A phenylalanine on one of the target's helices stood out at this site, with side chains from the binder's helix and sheet gathered around it. The target was a bacterial DUF7684 domain-containing protein, possibly just one domain of it, and the binder was a 64-residue minibinder. All structures and outcomes here were computed predictions, not laboratory measurements.

Target sequence: MQLLVPSVLTHYGAPYLGVRPIQMSYAQKVIIHSKSGANNTLEALVEQFISDGVRFVAVAGKDCALIEDIIDEIVVGDGSDNTRFILTSSHPGESLEEVIQFVRIVTQGTGEPQLVEL

Starting binder: MKEKIVYMTLPPATGSASRRAEAAAAFMRDAAEKLVAEGVEATVDLEVDDDGRPVFRLVRRPRQ

Folding the sequences together gives this model.
Amino acid sequence: MQLLVPSVLTHYGAPYLGVRPIQMSYAQKVIIHSKSGANNTLEALVEQFISDGVRFVAVAGKDCALIEDIIDEIVVGDGSDNTRFILTSSHPGESLEEVIQFVRIVTQGTGEPQLVEL
Amino acid sequence: MKEKIVYMTLPPATGSASRRAEAAAAFMRDAAEKLVAEGVEATVDLEVDDDGRPVFRLVRRPRQ
Repeated sequence: MQLLVPSVLTHYGAPYLGVRPIQMSYAQKVIIHSKSGANNTLEALVEQFISDGVRFVAVAGKDCALIEDIIDEIVVGDGSDNTRFILTSSHPGESLEEVIQFVRIVTQGTGEPQLVEL
Repeated sequence: MKEKIVYMTLPPATGSASRRAEAAAAFMRDAAEKLVAEGVEATVDLEVDDDGRPVFRLVRRPRQ
């Protein structure tokens, strides 16, 4: 049996210092506030949401219905991975404050909503 | 305009889309119940858009 767990987790050379990753996970409930509309960063953003365990995404602002549709398609992918699961909503004509209040009552996910600007 | 409408648009029914549809229905019912408990008129309906996608609509009136 070969043990392949080196004592050094080596990306930056300081494993024994107890350094934690600086990266924060996204909250379980996310509000996308679109000022500029959909852009080419959306796929990477949604893959990060899936990886971080985001449960719910509300979309407000410019092109929010289109952005919701794009997010749904990315989450579903080819449909073969049933662990990929985020519910989404779009909020045409609502102010950001109205969307925040709505998301606070949502029980798909826990905690305070996190705002992400597009 | 005095109504506010929240939309959940779902892909056309596939295997995983059925699970999303059931979860979306439960979500919309729960959200409507909470809004009603806060004194907000809220109803949920289900439509199919021109592309054949299911769309849940939570219709609320912002009166206290």

That phenylalanine, Phe102, belonged to a hydrophobic stretch of the target that included Phe85, Leu87, Ile105 and Val106, and the binder's helix lay along it. The binder's first strand paired with the target's backbone at Ser90, between acidic patches around Asp72 and Glu98. Each round mutated the incumbent, the best binder so far. Residues numbered above 64 are always the target's, and lower numbers are the binder's unless stated otherwise.

Round 1 tried Ser16Asp + Arg19Ala + Arg53Lys. In the helix, Ser16 had grazed Val76, while Arg19 had rested on Phe85 and hydrogen-bonded to the Asn82 backbone. Arg53, on the third strand, had formed a salt bridge with Asp69. The predicted effect on affinity was detrimental. Asp16 brushed Asn82, Ala19 lost contact, and Lys53 switched to Glu73. Neighboring Arg20 also lost its bonds to Asp72 and Ile86, suggesting that the start of the helix had loosened.

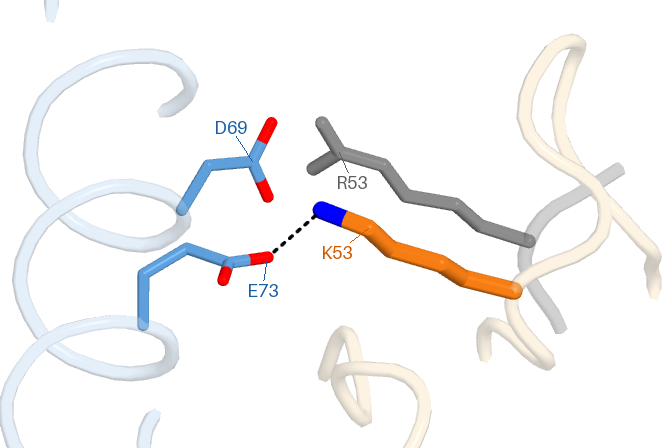
Arg53Lys near target Asp69 and Glu73, with the old side chain gray, the new one orange and target residues blue. Each close-up shows one of several predicted models, with close polar atoms joined by dashes; the discussion ignores those that don't recur across predictions.

Round 2 made Lys34Leu, at a helix position that had leaned on the target's Ile105. It appeared highly detrimental to predicted binding. No reliable binding mode emerged, so contacts could not explain the loss. Perhaps lysine suited this spot because its stem could pack while its charged tip faced water.

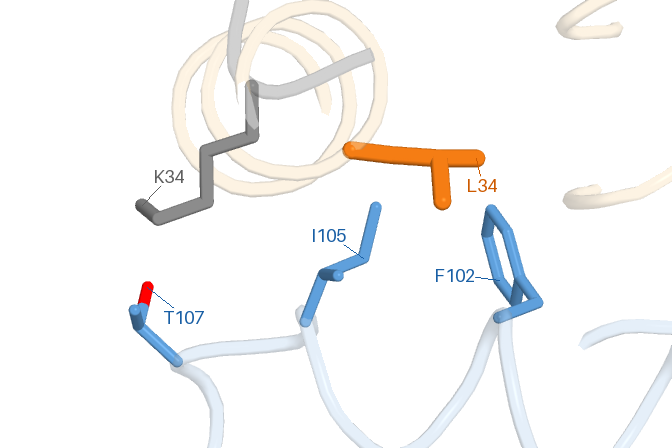
Lys34Leu laid onto the earlier pose, with target Phe102, Ile105 and Thr107.

Round 3 combined Ala23Ser + Ala24Leu + Asp30Glu + Leu58Tyr. Along the helix, Ala23 had sat against Phe85 and Leu87, Ala24 had skimmed Leu87, and Asp30 had just reached Thr107. Third-strand Leu58 had met Phe102. The modelled binder probably held the target far less tightly, and its placement was uncertain. Larger or more polar side chains may have disturbed a close hydrophobic fit.

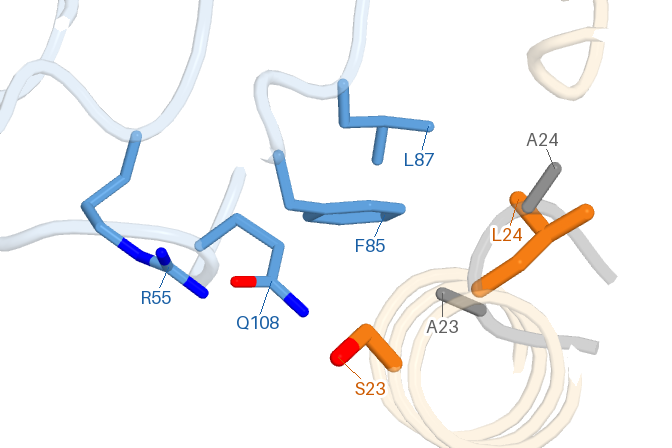
Ala23Ser and Ala24Leu with target Arg55, Phe85, Leu87 and Gln108.

Round 4 brought Ile5Thr + Tyr7Glu + Arg60Tyr to the sheet. Ile5 had lightly touched Ser90, Pro92 and Glu94, Tyr7 had paired with Ser90 and covered Pro92, and Arg60 had bridged to Glu94 while lying on Phe102. No real effect on affinity was predicted, and the incumbent stayed. Thr5 remained peripheral, and Tyr60 kept Phe102 and hydrogen-bonded to Glu94. Glu7 lost Pro92 but retained the strand pairing, presumably because that bond used only backbone atoms.

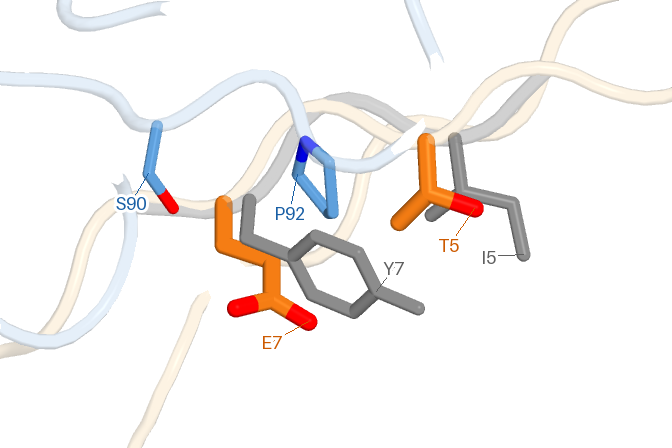
Tyr7Glu and Ile5Thr beside target Ser90 and Pro92.

Round 5 tested Lys4Arg on the first strand, where lysine had bonded to the Gly93 backbone and paired with Glu98. It appeared inconsequential for computed binding and was not kept. Arginine preserved the salt bridge and exchanged the backbone bond for packing against Glu94 and Glu98, apparently an even trade.

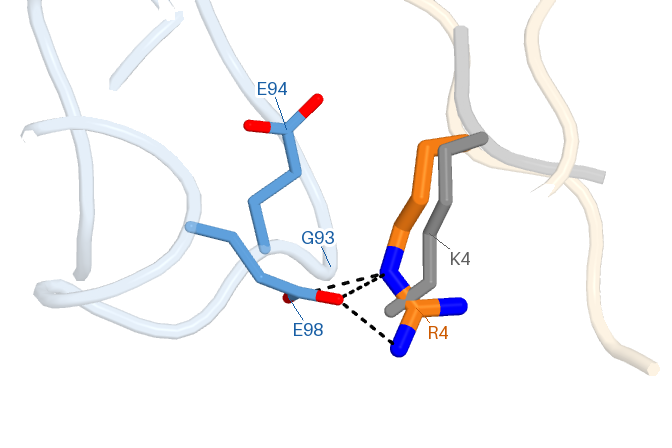
Lys4Arg with target Gly93, Glu94 and Glu98.

Round 6 tried Ala24Glu + Glu38Asp + Arg53Ser. The helix residues Ala24 and Glu38 had grazed Leu87 and Ile105 respectively, and Arg53 had paired with Asp69. The prediction was that binding probably became much weaker, and no dependable complex formed. Putting a carboxylate beside a leucine while removing a salt bridge was a plausible cause, though neither change was isolated.

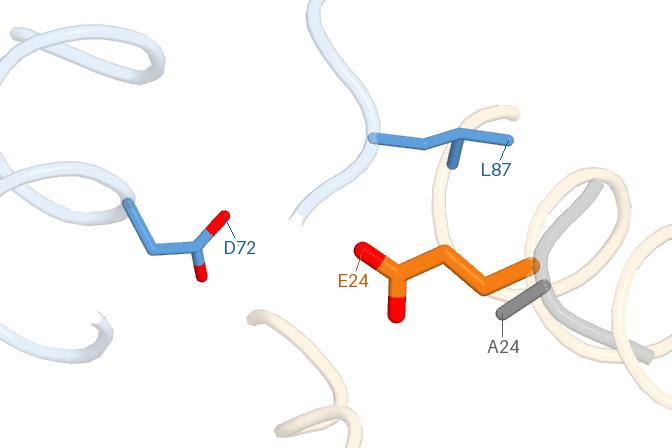
Ala24Glu near target Asp72 and Leu87.

Round 7 made Met8Ile, where the first-strand methionine had stretched across Leu87, Thr88 and Ser89. The expected effect on affinity was severely detrimental. The binder could not be placed with confidence. In this sequence background, the shorter, branched isoleucine may have supplied too little of methionine's packing.

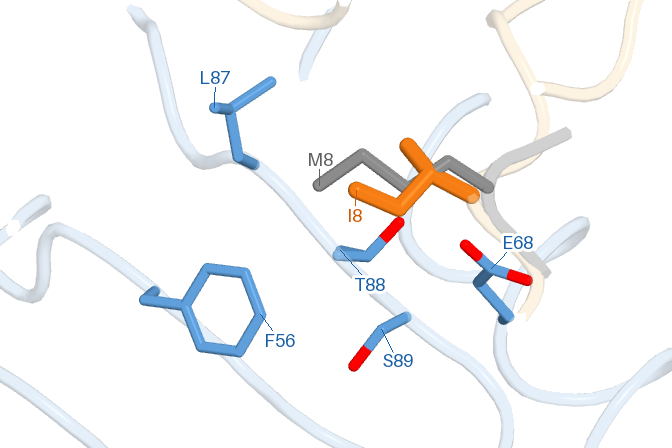
Met8Ile among target Phe56, Glu68, Leu87, Thr88 and Ser89.

Round 8 put Arg19Leu + Arg20Gln + Lys34Tyr into the helix. Both arginines had lain on Phe85, with Arg19 bonding to the Asn82 backbone and Arg20 to Asp72 and the Ile86 backbone. Lys34 had touched Ile105. The set appeared detrimental to modelled binding. The binder shifted, with Leu19 still on Phe85 and Tyr34 on Phe102 and Ile105, but Gln20 held nothing. The arginines' polar bonds had likely helped position the helix.

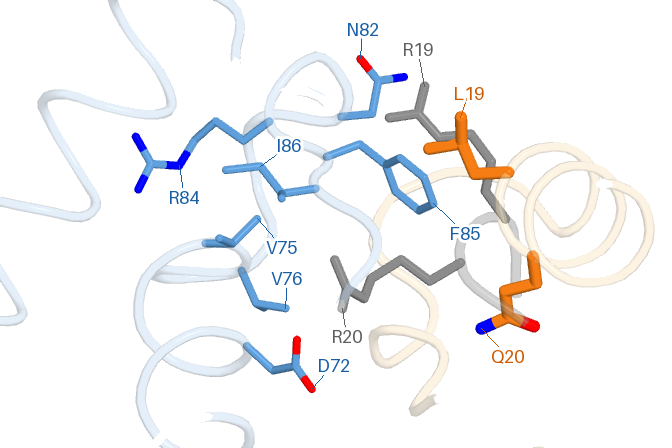
Arg20Gln and Arg19Leu with target residues including Asp72, Asn82, Phe85 and Ile86.

Round 9 combined Lys4Arg + Met8Ile + Val40Tyr + Asp49Asn. Lys4 had engaged Gly93 and Glu98, and Met8 had spanned Leu87 to Ser89, while Val40 and Asp49, on the second strand, had made no lasting contact. The modelled binder probably bound more tightly, and it became the incumbent. Arg4 behaved as in round 5, Ile8 kept only Ser89, Tyr40 brushed Gln101 and Ile105, and Asn49 stayed clear. Ala31, Lys34 and Leu35 all gained packing on Val106, which may have offset losses at Ala23 and Phe27. No single mutation could be credited, but Met8Ile, so costly alone, was evidently tolerated in this company.

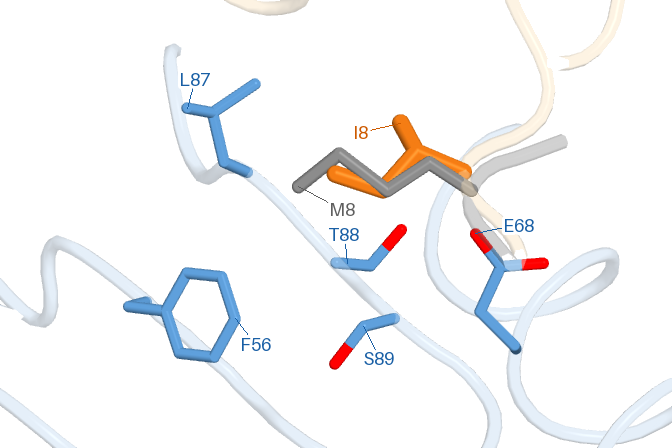
Met8Ile with target Phe56, Glu68 and Leu87 through Ser89.

Round 10 introduced Pro11Gln in the loop after the first strand, where proline had rested on Val76. The predicted effect on affinity was strongly beneficial, giving a new incumbent. Gln11 hydrogen-bonded to Asp72 and lay against Asp72, Glu73 and Val76. Ser16 also gained a backbone bond with Gly79, and Leu35 reached Phe102. Glutamine's amide likely suited the acidic helix, and removing the rigid proline may have let the loop settle.

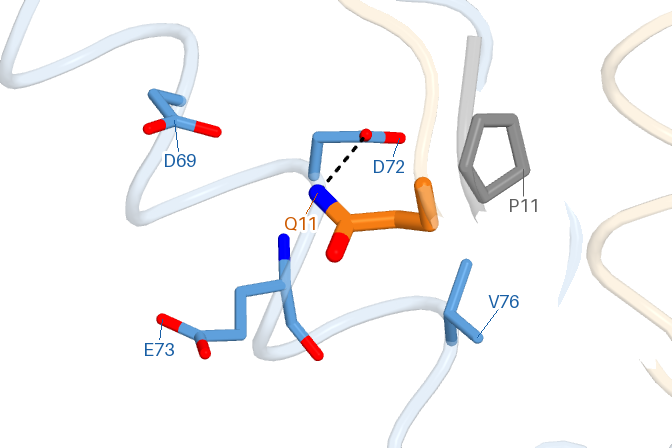
Pro11Gln facing target Asp69, Asp72, Glu73 and Val76.

Round 11 tested Arg53Lys alone, replacing the arginine paired with Asp69. It appeared inconsequential for predicted binding and was not carried forward. Lysine bridged to both Asp69 and Glu73, so either positive side chain seemed adequate here, and an extra salt bridge did not guarantee a gain.

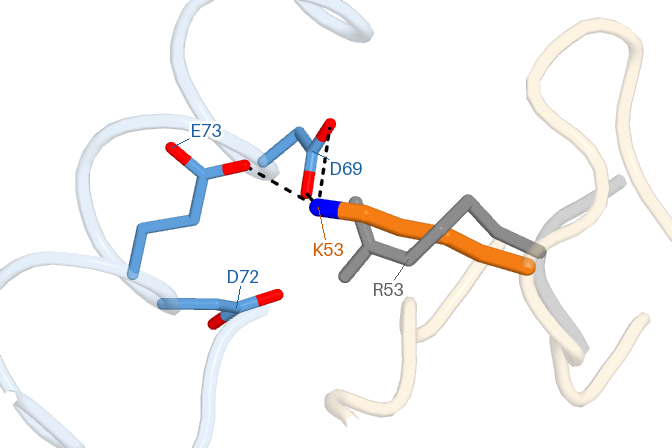
Arg53Lys beside target Asp69, Asp72 and Glu73.

Round 12 tried Ile5Lys + Val6Ile + Ala31Pro. Ile5 had skimmed the target around Pro92, Val6 had nestled against His91 and Phe102, and Ala31 had met Val106. The computed binder probably bound far more weakly, with no trustworthy pose. Proline in mid-helix was the natural suspect because it interrupts backbone hydrogen bonding, although crowding at position 6 could also have contributed.

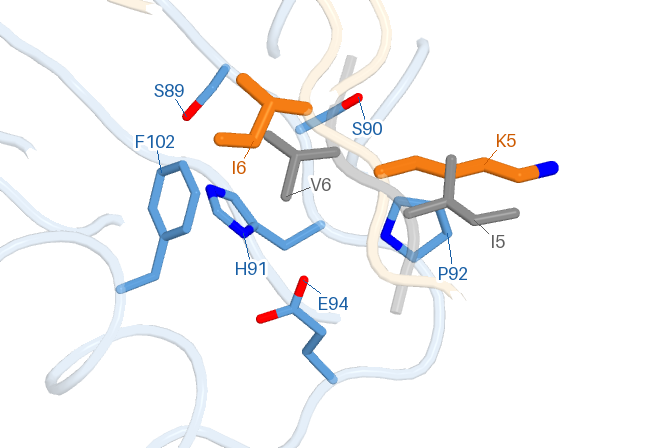
Val6Ile and Ile5Lys laid onto the earlier pose, with target Ser89 through Pro92, Glu94 and Phe102.

Round 13 made Gly15Asn + Arg20Asn + Arg53Lys. Loop residue Gly15 had grazed Gly79 and Asn82, and Arg53 had paired with Asp69. Arg20 had bridged to Asp72, lain on Leu87, and hydrogen-bonded to Thr88 and the Ile86 backbone. The expected effect on affinity was heavily detrimental. Asn20 touched only Phe85, Asn15 lost contact, Lys53 paired only with Glu73, and Ser16 released Gly79. Since Arg53Lys alone had been neutral, the asparagines were the likelier cause, especially Asn20, which lacked arginine's reach and charge.

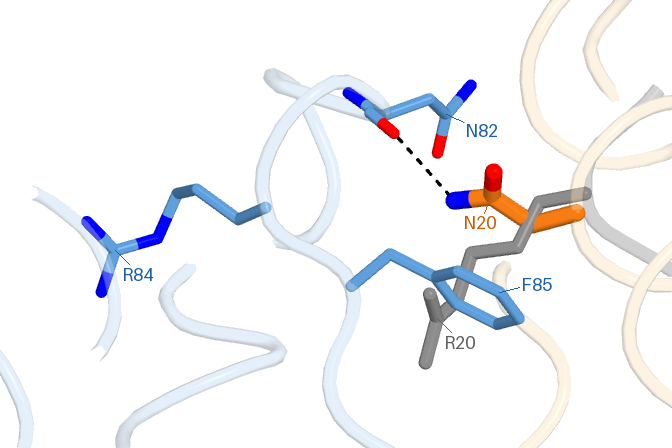
Arg20Asn with target Asn82, Arg84 and Phe85, the old binder laid onto the new pose.

Round 14 combined Ile5Leu + Lys34Glu + Leu35Glu. Ile5 had sat loosely near Pro92, Lys34 had touched Val106, and Leu35 had packed among Phe102, Ile105 and Val106. The set appeared very detrimental to modelled binding. Leu5 changed little and Glu34 lay on Ile105, but Glu35 scarcely reached Phe102. Carboxylates are costly to strip of water, so they probably fitted this hydrophobic patch poorly.

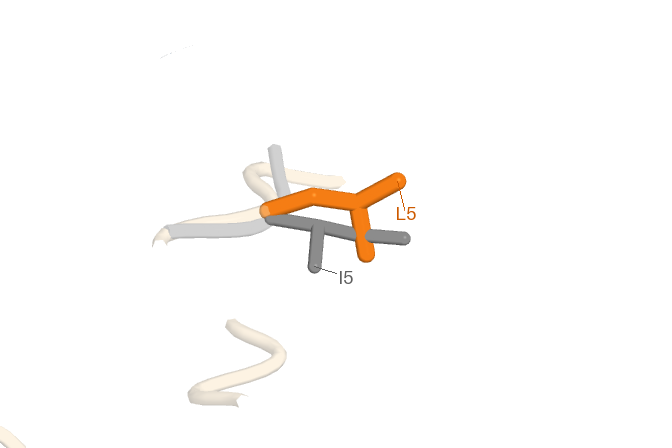
Ile5Leu, with no target residue near enough to draw.

Round 15 tested Arg29Ala, at a helix position without steady target contact. The modelled binder probably bound about as tightly, and the incumbent remained. Alanine made no contact either, as would fit a position outside the interface.

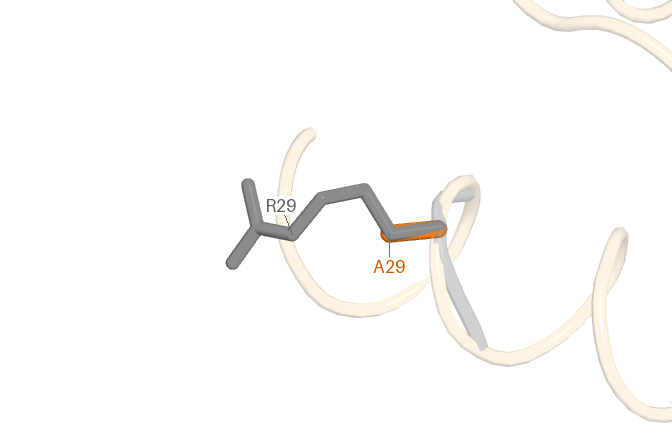
Arg29Ala, with no target residue within drawing range.

Round 16 tried Lys34Glu + Leu35Phe + Arg60Ser. Lys34 and Leu35 had covered the patch around Val106, and Arg60 had engaged Glu94 and Phe102. The computed effect on affinity was sharply detrimental. Without a credible pose the cause stayed open: charge reversal, a bulkier ring and lost cover for Phe102 were all candidates.

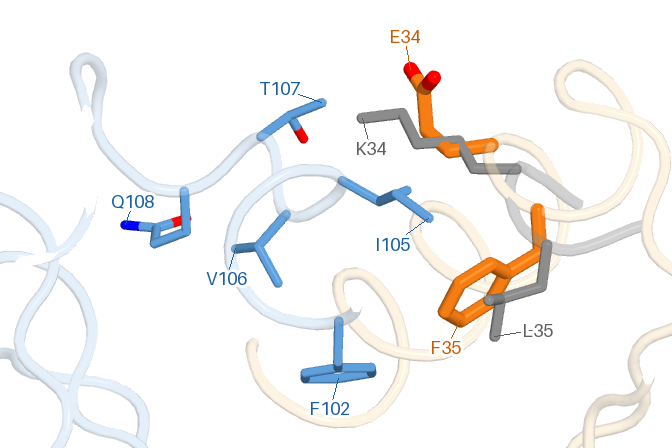
Leu35Phe and Lys34Glu with target Phe102 and Ile105 through Gln108.

Round 17 brought together Ile5Thr + Arg53Lys + Arg60Tyr. Ile5 had brushed the Pro92 loop, Arg53 had paired with Asp69, and Arg60 had met Glu94 and Phe102. The combination appeared beneficial to predicted binding and became the incumbent. Thr5 stayed marginal, Lys53 bridged Asp69 and Glu73, and Tyr60 lay on Phe102, while Lys2 newly engaged Gly93 and Glu98. Better pairing with both acidic patches may have helped. Each mutation had already featured in a neutral round, so none could claim the gain alone.

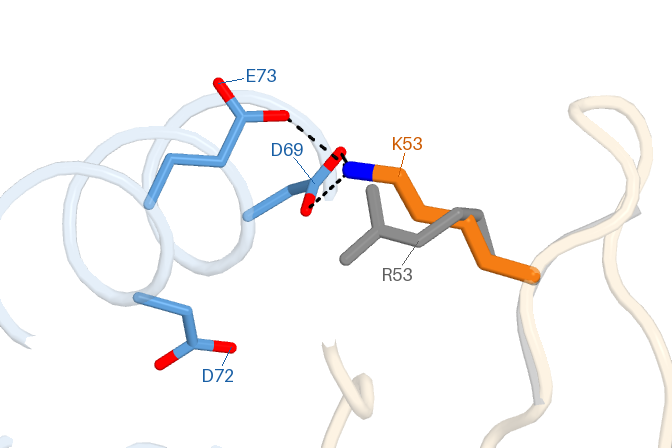
Arg53Lys opposite target Asp69, Asp72 and Glu73.

Round 18 made Ile8Tyr + Asp30Ala + Tyr40Met. Ile8 had rested on Ser89, Asp30 had grazed Val106, and Tyr40 had hydrogen-bonded to Gln101. The modelled binder probably bound less tightly. Tyr8 left Ser89 to bond with Asp72, Arg20 lost its packing on that aspartate, and Ala30 and Met40 made no steady contact. Competition around Asp72 or loss of the Gln101 bond could have accounted for the decline.

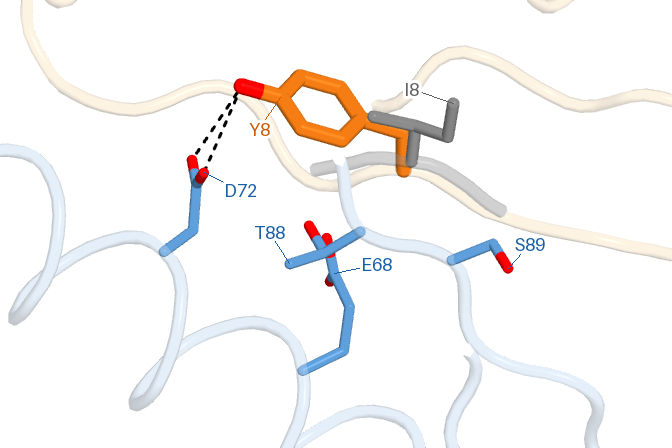
Ile8Tyr with target Glu68, Asp72, Thr88 and Ser89.

The best design overall was the incumbent from round 17, which was predicted to bind far better than the start and had a confidently modelled interface. It carried Lys4Arg + Ile5Thr + Met8Ile + Pro11Gln + Val40Tyr + Asp49Asn + Arg53Lys + Arg60Tyr.

Final binder: MKERTVYITLQPATGSASRRAEAAAAFMRDAAEKLVAEGYEATVDLEVNDDGKPVFRLVYRPRQ

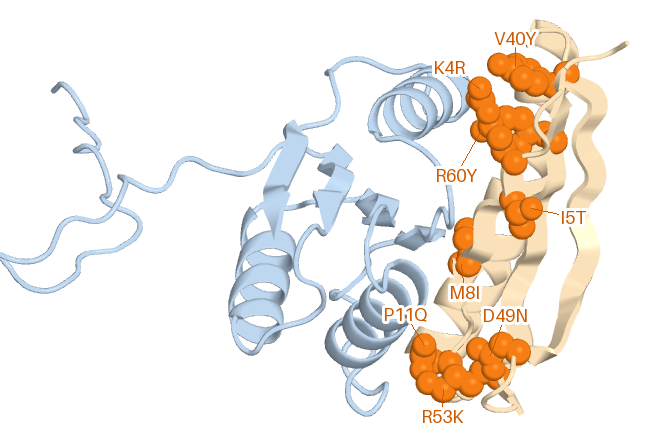
The whole final complex, with the target pale blue, the binder pale orange and side chains changed from the start as orange spheres.

Taken together, the predictions favored a binder with a paired strand, a hydrophobic face, and basic or polar side chains toward the acidic patches. Position 7 supplied the backbone pairing with the target's Ser90. Val6, Leu35, Leu58 and Tyr60 surrounded the target's Phe102, while Phe27 and the small Ala23 and Ala31 fitted the surface from Phe85 and Leu87 to Val106, although Phe27 itself was never varied. At the target's acidic helix, the favored residues were glutamine at 11, the clearest single gain, arginine at 20, and arginine or lysine at 53. Basic residues at 2 and 4 met Glu98, Arg19 held Asn82 and Phe85, and Tyr40 offered a hydrogen bond to Gln101.

The predictions disfavored replacing Lys34, even with a hydrophobic leucine. On the weaker evidence of combined mutations, they also disfavored shortening Arg19 or Arg20, enlarging Ala24, putting acids at 34 and 35, and placing proline in the helix. Position 8 depended on the rest of the sequence, so a mutation there was best judged in the design that would carry it.